The target is a response regulator from Verrucomicrobiota, possibly just one domain of it.

Target sequence: MNKRKILVIDDEEGFTRLVKLNLEKTGRFEVKAENDALRCLQTARDFQPDLILLDIVMPGKDGGEVLAELQQDLALKDVPVIFLTATVTLKGVEAQGGFIRDMPFLAKPVDPKTLVRRIEEELEHSGR

Starting binder sequence: DEESEDSEEEELFRAEQRERVLREIRAVLRIRKRYQNSGNANSEAYKKFLDFLEGYLYILIEAYRELAQ

Here is the predicted structure of the unmutated complex.
């Protein structure tokens, strides 16, 4: 009944729109897209997500700067974050996801099944 | 012919992906340099993100090499 709330922060509008459509089609997620890195903190405060998908390279503010802002907010600091990367690994290498220095990531473009699985894994790990 | 067109499409795709990866490498290098020169040196978040950028750069370089083969 209560859908999990996913915030996707990425300046690429086509990507965020596709993520929203793919996740919402499952009936298990409510998705908010934010394409302006400068608005991310306010959008996250208003939406209160259960998980954040966060791009690294964005105009105005990079993913590390956004993450630092989120981590300074008492309500948001414990929300799990999955970084979005531009890398598409070839077959036989970690397909579209994994960890970099203990930080979870997903490579763009991401297939819908991998996207859902990874989100659910990270929500489970965080106890959400 | 059809096989020739498919081969050209594959080459264009690989070239496009290679260029996207290269652009990302350059962007990550600029971000890394900004963090290396930053006055935020005492932040644990800064240190962790810089370490993450090193790992990400490694993955991007490996992807670039695979696409260039």
């Amino acid at each position: 009944m209560n859908k999990r709330k996913i915030l996707v922060i990425d300046d690429e509008e086509g990507f965020t729109r596709l993520v929203k459509l793919n996740l919402e089609k499952t009936g298990r997620f409510e998705v908010k897209a934010e394409n302006d890195a400068l608005r991310c903190l306010q959008t996250a405060r208003d939406f209160q997500p259960d998980l954040i998908l966060l791009d690294i390279v964005m105009p105005g503010k990079d993913g590390g700067e956004v993450l630092a802002e989120l981590q300074q907010d008492l309500a948001l600091k414990d929300v799990p974050v999955i970084f979005l990367t531009a890398t598409v690994t070839l077959k036989g290498v970690e397909a579209q996801g994994g960890f970099i220095r203990d930080m979870p990531f997903l490579a763009k473009p991401v297939d819908p099944k991998t996207l859902v699985r990874r989100i659910e894994e990270e929500l489970e790990h965080s106890g959400r | 012919d059809e096989e020739s067109e498919d081969s050209e499409e594959e080459e264009l795709f690989r070239a496009e992906q290679r260029e996207r990866v290269l652009r990302e490498i350059r962007a990550v290098l600029r971000i890394r340099k900004r963090y290396q020169n930053s006055g935020n040196a005492n932040s644990e978040a800064y240190k962790k993100f810089l370490d993450f950028l090193e790992g990400y750069l490694y993955i991007l370089i490996e992807a670039y090499r695979e696409l260039a083969q």

All structures here, and all gains or losses in binding, are computed rather than measured.

## Candidate 1

The starting binder is the first reference. Its Phe52 lies against the target's Ile56, Phe83, Ile100 and Met103, while its Gly55 grazes Ile100 and Arg101, and its Ile59 meets Ile100. Does editing Phe52 to Val, Gly55 to Phe and Ile59 to Leu help or harm binding?

The prediction is that it harms. Val52 reaches only the target's Met103 and Phe105, Phe55 meets Gln96 and Ile100, and Leu59 moves to Thr89 and Gly92. Valine may be too small for this hydrophobic patch.

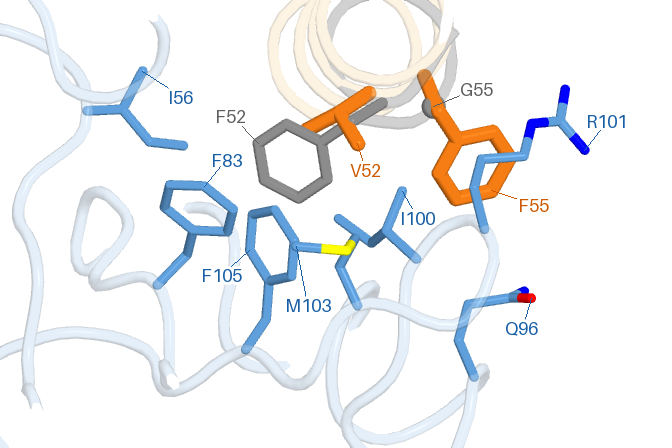
Phe52 to Val and Gly55 to Phe near the target's Phe83 and Ile100, with old side chains gray, new ones orange and target residues blue. Each close-up shows one of several predicted models, with close polar atoms joined by dashes; the text goes by what most predictions agree on, which may be fewer bonds.

## Candidate 2

Ala45 brushes the target's Gln71. What is the impact of editing Ala45 to Gln, along with the hydrophobic contacts Phe52 to Met and Ile59 to Ala?

Predicted binding strength decreases. Gln45 hydrogen-bonds to the target's Gln71, Met52 keeps the phenylalanine's partners, and Ala59 trades Ile100 for Leu90. Flexible methionine and small alanine may fill the space less well.

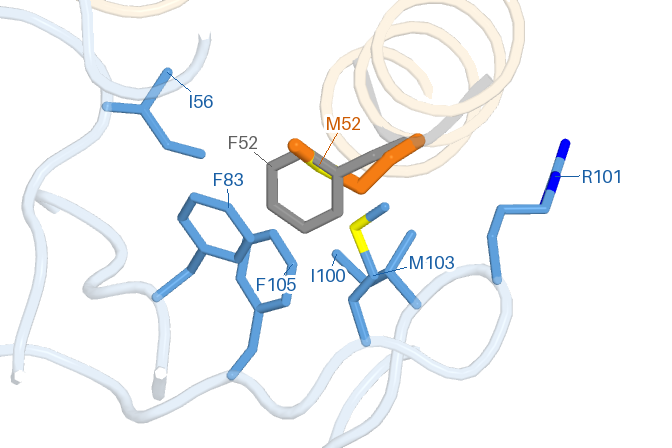
Phe52 to Met beside the target's Ile56, Phe83 and Met103.

## Candidate 3

Gln17, Glu66 and Leu67 have no steady hold on the target. Would Gln17 to Ile, Glu66 to Ile and Leu67 to Trp tighten or loosen the grip?

Neither, in the model. Trp67 only skims the target's Thr89 and the isoleucines find no partner, so the added hydrophobic surface seems to go unused.

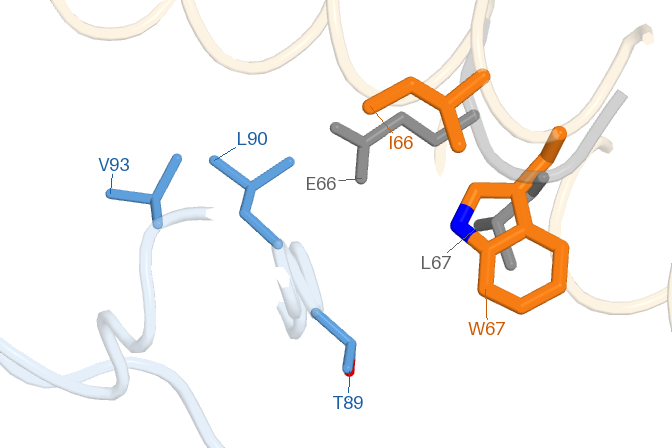
Glu66 to Ile and Leu67 to Trp near the target's Thr89 and Leu90.

## Candidate 4

Ala27 rests on the target's Val57, Arg32 has no steady partner, and Asp51 forms a salt bridge with the target's Arg101. Do Ala27 to Lys, Arg32 to Lys and Asp51 to Ala help or harm?

They are predicted to harm. Lys27 still meets the target's Val57, and Ala51 touches Arg101 without the bridge. Either the lost charge pair or a long, charged lysine beside valine could be responsible; the contacts cannot say which.

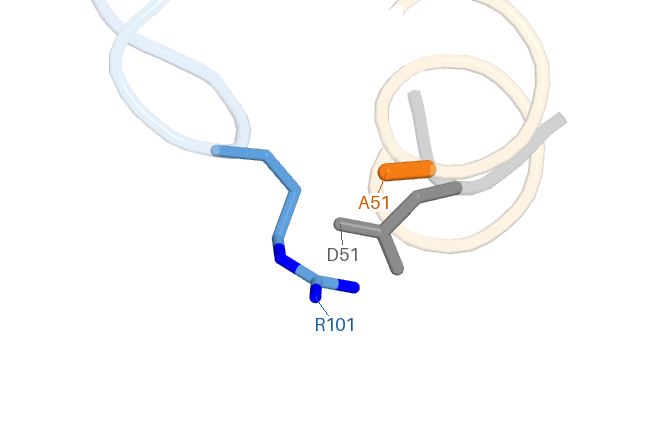
Asp51 to Ala beside the target's Arg101.

## Candidate 5

Glu24 touches the target's Val57 and Ala86. Tyr56 lies on the target's Ile56, Thr85 and Ile100 and hydrogen-bonds to the Ala86 backbone, while Glu66 is free. How do Glu24 to Gln, Tyr56 to Phe and Glu66 to Trp affect binding strength?

Computed binding falls sharply. Gln24 keeps only the target's Ala86, and Trp66 finds nothing. Phe56 preserves the packing but has no hydroxyl, making the lost backbone bond the likeliest cause.

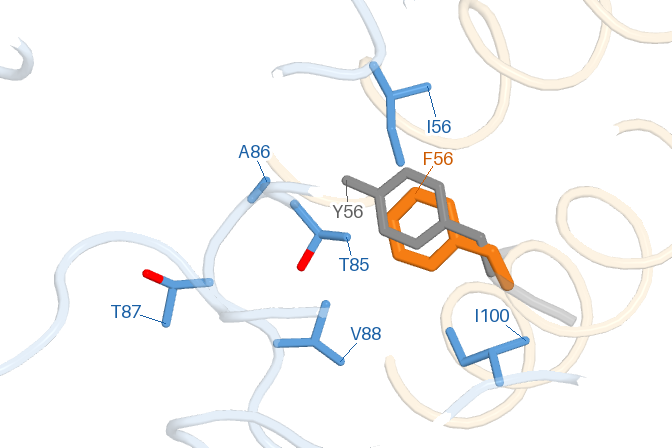
Tyr56 to Phe near the target's Ile56, Thr85 and Ala86.

## Candidate 6

Ile31 contacts the target's Val57 and Asp62, Tyr35 hydrogen-bonds to its Asp62 and Glu65 backbone, and Leu60 grazes its Thr87. Would Ile31 to Leu, Tyr35 to Met and Leu60 to Val tighten or loosen the grip?

Loosen it, by prediction. Val60 picks up the target's Val88, but Leu31 loses Val57 and Met35 hardly reaches Asp62. This acidic spot probably prefers a hydrogen-bond donor, which methionine's side chain lacks.

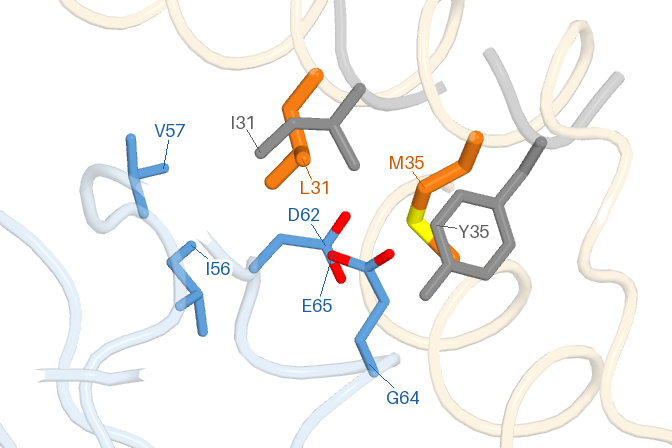
Ile31 to Leu and Tyr35 to Met near the target's Val57 and Asp62.

## Candidate 7

Ala45 and Ala63 only skim the target's Gln71 and Thr87, respectively, and Lys48 leans on its Met103. Does editing Ala45 to Val, Lys48 to Arg and Ala63 to Tyr help or harm?

It helps, according to the model, and this candidate becomes the reference. Val45 nestles against the target's Leu67, Ala68 and Gln71, Arg48 keeps Met103, and Tyr63 covers the loop from Thr87 to Thr89. Larger side chains plausibly fill gaps the alanines left.

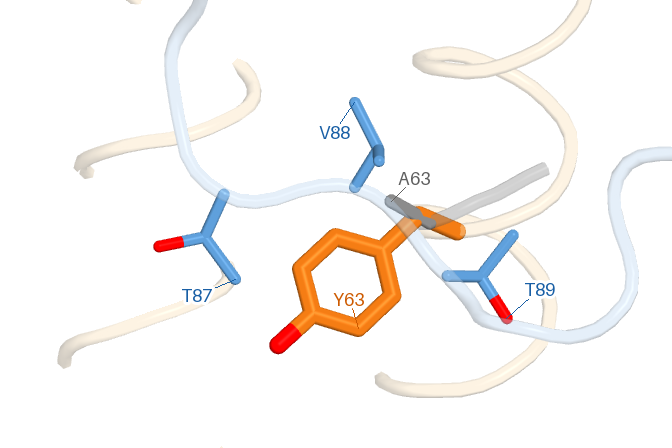
Ala63 to Tyr against the target's Thr87, Val88 and Thr89.

## Candidate 8

Arg34 pairs with the target's Asp62 and Glu65, Tyr35 hydrogen-bonds to the same residues, and Tyr46 touches the target's Ala68. What do Arg34 to Lys, Tyr35 to His and Tyr46 to Gly do to binding strength?

It is predicted to increase, so all three edits enter the reference. Lys34 keeps the salt bridges, His35 bonds to the target's Asp62 and adds Gly64, and Gly46 loses contact. Smaller residues may let the binder settle closer, as its Ile31 now reaches the target's Ile56.

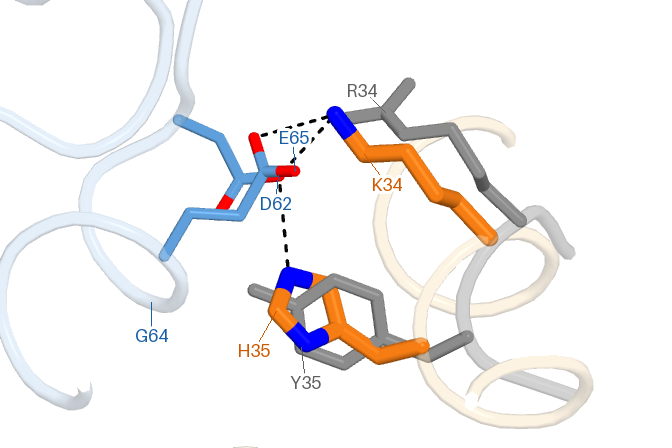
Tyr35 to His and Arg34 to Lys beside the target's Asp62, Gly64 and Glu65.

## Candidate 9

Glu5 and Leu29 make no steady contact, while Ile59 now sits on the target's Val88 and Ile100. Would Glu5 to Asp, Leu29 to Glu and Ile59 to Leu tighten or loosen the grip?

Likely neither, the model says, so the reference stays. Leu59 keeps those partners and adds the target's Gly92 and Gln96, apparently doing the same hydrophobic job as isoleucine.

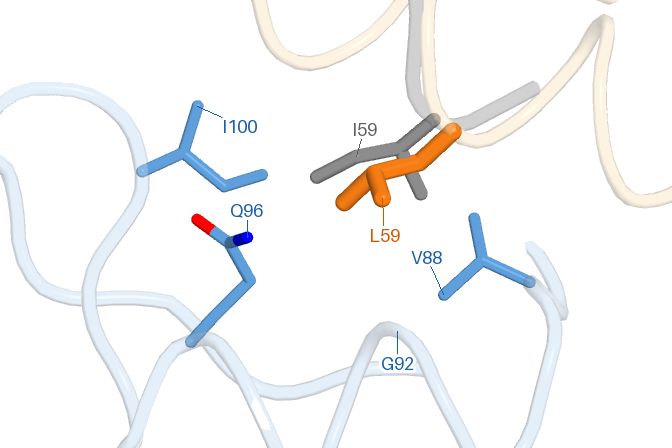
Ile59 to Leu among the target's Val88, Gly92, Gln96 and Ile100.

## Candidate 10

Asp51 still pairs with the target's Arg101, Ile59 meets its Val88 and Ile100, and Ile61 is free. Do Asp51 to Ala, Ile59 to Leu and Ile61 to Arg help or harm?

Neither, really, as predicted. The bridge to Arg101 disappears, while the binder's Arg48 forms one with the target's Asp102. That may compensate, or Asp51 may simply matter little.

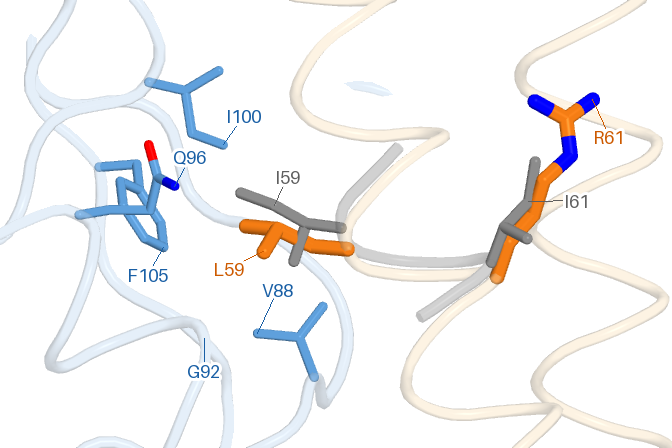
Ile59 to Leu and Ile61 to Arg, with the target's Val88 and Ile100.

## Candidate 11

Phe49 lies over the target's Gly63, Gly64 and Phe83, Gly55 grazes its Ile100 and Arg101, and Tyr63 spans its Thr87 to Leu90. What is the impact of Phe49 to Arg, Gly55 to Asn and Tyr63 to Ser?

Modelled binding strength drops steeply, and the binder shifts position. Arg49 abandons the target's Phe83 for Asp62, which loses its bonds to the binder's Lys34 and His35. Asn55 meets the target's Arg101, and Ser63 scarcely reaches the loop. Removing both rings probably costs essential packing.

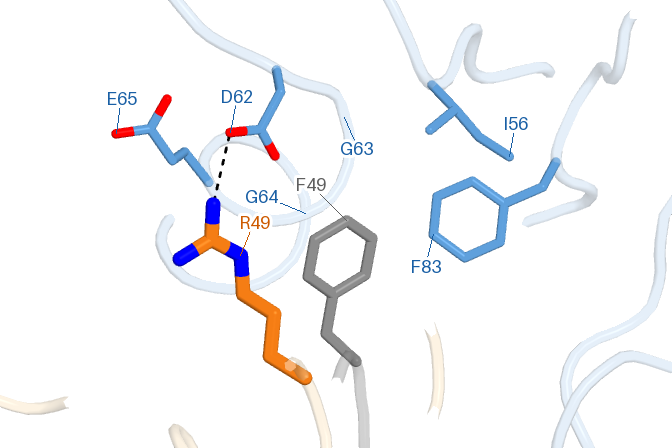
Phe49 to Arg near the target's Asp62, Gly64 and Phe83.

## Candidate 12

Gln17 brushes the target's Thr87, Glu24 touches its Ala86, and Ile59 meets its Val88 and Ile100. Would Gln17 to Glu, Glu24 to Gln and Ile59 to Leu tighten or loosen the grip?

No real change is expected. All keep their partners, and Leu59 adds the target's Gly92. Tolerance of Gln24 here strengthens the suspicion that Tyr56 to Phe drove candidate 5's predicted loss.

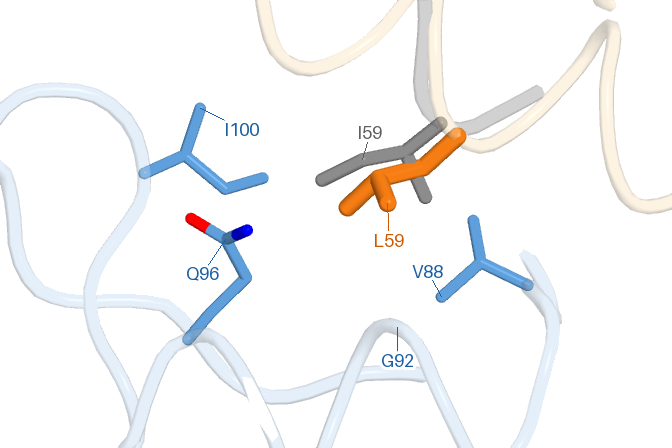
Ile59 to Leu beside the target's Val88, Gly92 and Ile100.

## Candidate 13

His35 bonds to the target's Asp62 and Asp51 pairs with its Arg101. In this reference, Glu66 hydrogen-bonds to the target's Thr89 and touches Leu90. Does editing His35 to Tyr, Asp51 to Asn and Glu66 to Asp help or harm?

It harms predicted binding. Asn51 still hydrogen-bonds to the target's Arg101, but Tyr35 keeps only Gly64 and Asp66 loses contact. Tyrosine may now be too long to bond with Asp62, and aspartate too short for Thr89.

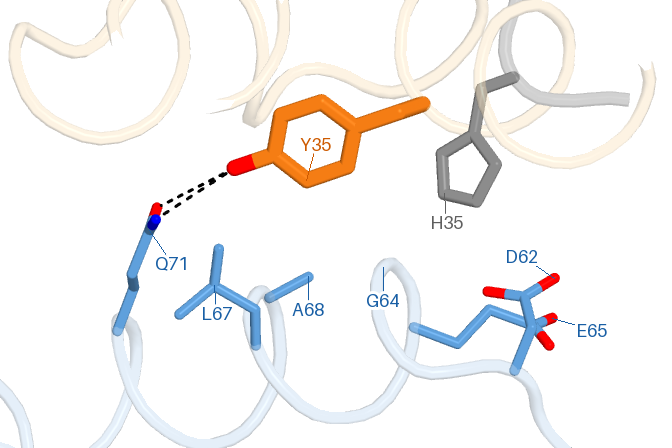
His35 to Tyr near the target's Asp62, Gly64 and Glu65.

## Candidate 14

Asp1 and Ile61 lack steady partners, and Glu24 rests on the target's Ala86. How do Asp1 to Gln, Glu24 to Asn and Ile61 to Phe affect binding strength?

It is essentially unaffected in the calculation. Asn24 keeps the target's Ala86 and the others remain unengaged, suggesting that position 24 needs no charge.

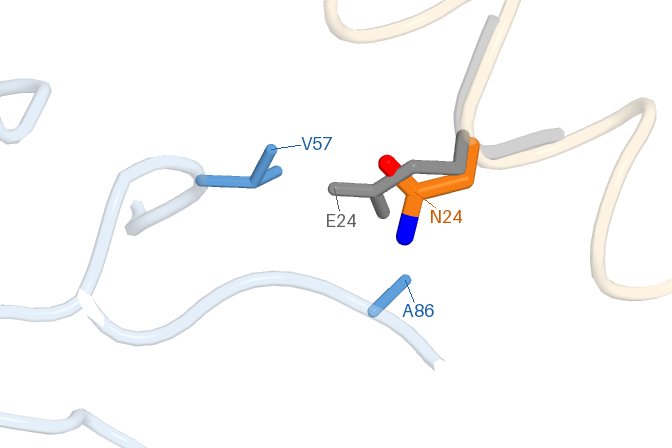
Glu24 to Asn near the target's Val57 and Ala86.

## Candidate 15

Phe49 covers the target's Gly63, Gly64 and Phe83, Glu54 skims its Arg101, and Leu67 now touches its Leu90. Would Phe49 to Met, Glu54 to Val and Leu67 to Tyr tighten or loosen the grip?

The model has it loosening greatly. Met49 loses the target's Gly63, Tyr67 loses Leu90, and Val54 remains marginal. Glycines leave backbone exposed, which a flat ring probably covers better than methionine does, though the edit at 67 may contribute.

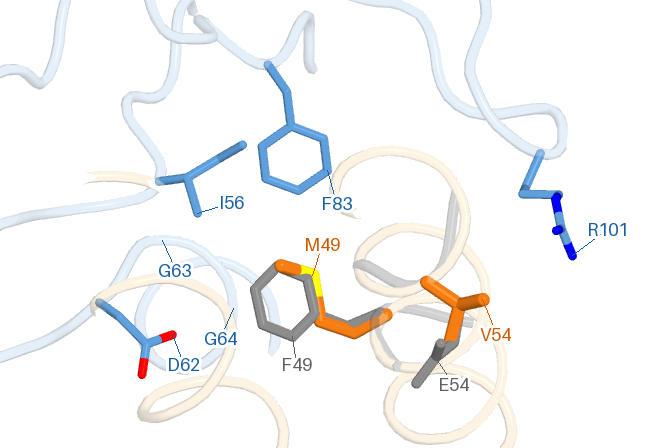
Phe49 to Met and Glu54 to Val, with the target's Gly63, Phe83 and Arg101.

## Candidate 16

Tyr56 bonds to the target's Ala86 backbone, Tyr63 lines its Thr87 to Leu90 loop, and Glu66 bonds to its Thr89. Do Tyr56 to His, Tyr63 to Trp and Glu66 to Gln help or harm?

Harm is the prediction. His56 loses the backbone bond and the target's Ile56, Trp63 keeps only Thr87 and Leu90, and Gln66 merely brushes Leu90. Similar chemistry seems insufficient without matching shape and reach.

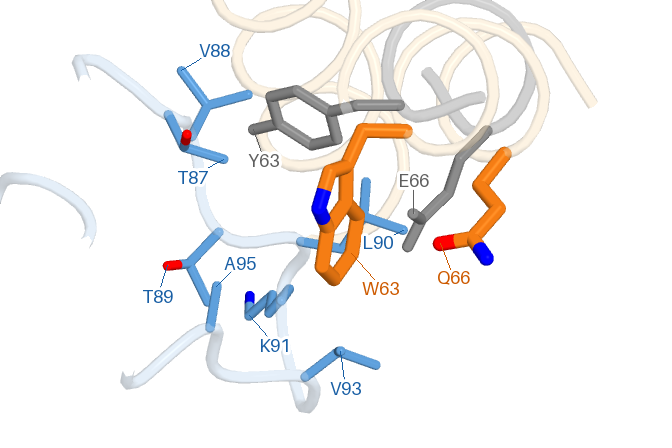
Tyr63 to Trp and Glu66 to Gln along the target's Thr87 to Leu90.

## Candidate 17

Arg26 and Lys33 have no steady partners, while Ile59 contacts the target's Val88 and Ile100. What is the impact of Arg26 to Ala, Lys33 to Arg and Ile59 to Leu?

Predicted binding strength holds about level. Leu59 again adds the target's Gly92 and Gln96, a reminder that extra contacts need not bring a gain.

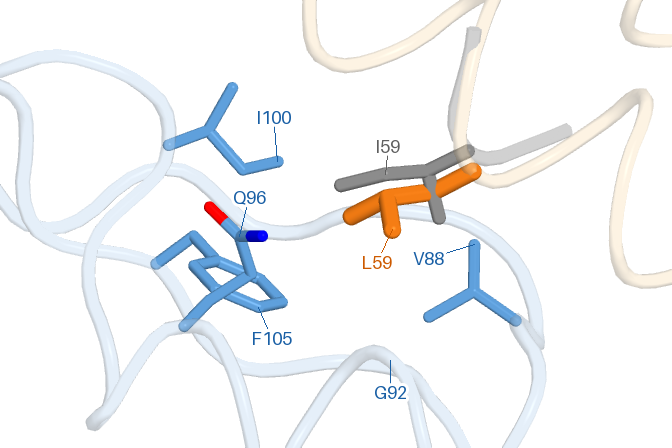
Ile59 to Leu near the target's Gly92, Gln96 and Ile100.

## Candidate 18

Glu24 touches the target's Ala86, Asp51 pairs with its Arg101, and Ile59 meets its Val88 and Ile100. Would Glu24 to Asn, Asp51 to Ala and Ile59 to Leu tighten or loosen the grip?

Neither, by the model's estimate. The Arg101 bridge vanishes with no replacement, so it appears dispensable in this reference. That casts more suspicion on Ala27 to Lys in candidate 4.

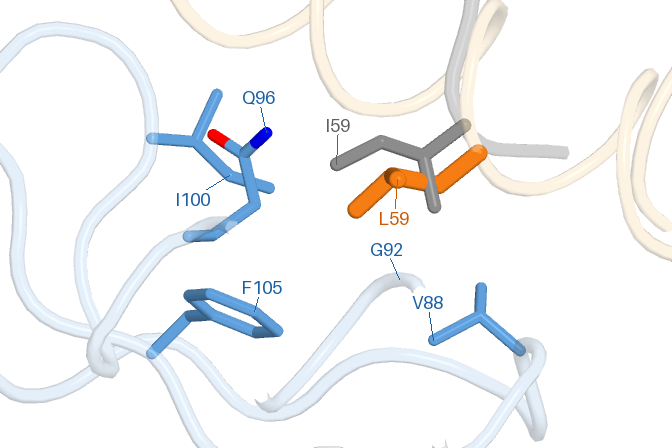
Ile59 to Leu with the target's Val88, Ile100 and Phe105.

## Candidate 19

His35 bonds to the target's Asp62, Phe52 fills the patch around its Phe83, and Tyr56 bonds to its Ala86 backbone. Does editing His35 to Leu, Phe52 to Tyr and Tyr56 to Ser help or harm?

It harms predicted binding severely. Tyr52 keeps its contacts, but Leu35 disengages and Ser56 only grazes the target's Thr85 and Ile100. Losing both hydrogen bonds and their surrounding packing probably explains the fall.

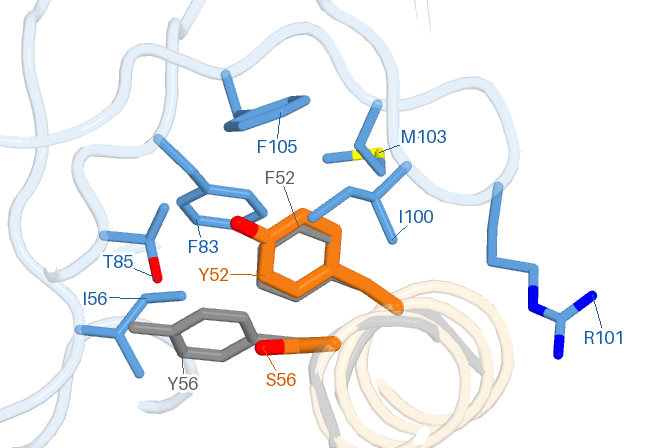
Phe52 to Tyr and Tyr56 to Ser near the target's Ile56, Phe83 and Thr85.

## What does this target want?

The best design is candidate 8, which also carries candidate 7's edits and is predicted to bind far better than the starting binder.

Final binder sequence: DEESEDSEEEELFRAEQRERVLREIRAVLRIRKKHQNSGNANSEVGKRFLDFLEGYLYILIEYYRELAQ

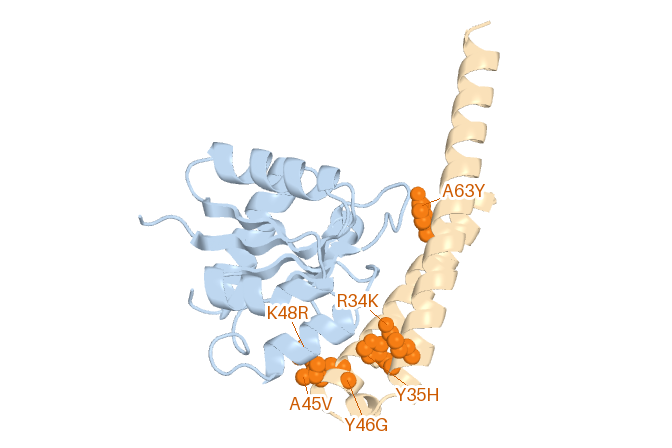
The final complex, with the target pale blue, the binder pale orange and side chains that differ from the start as orange spheres.

Because edits came in groups, each position's role is inferred. The predictions favor an aromatic core on the binder's second helix: Phe49 over the target's glycines and Phe83, Phe52 in the neighboring hydrophobic patch, and Tyr56 with its hydroxyl reaching the target's Ala86 backbone. Around it, they favor compact, nonpolar Val45, isoleucine or leucine at 59, and Tyr63, Glu66 and Leu67 along the target's Thr87 to Leu90 loop.

On the first helix, they favor small Ala27 and branched Ile31 against the target's Val57, with positively charged Lys34 and hydrogen-bonding His35 facing its acidic Asp62 and Glu65. Binder positions 24 and 51 appear tolerant, and edits away from the interface bring no evident gain. The predictions argue against removing the core rings, placing a charge at 49, dropping the hydroxyl at 56, or putting a nonpolar side chain at 35.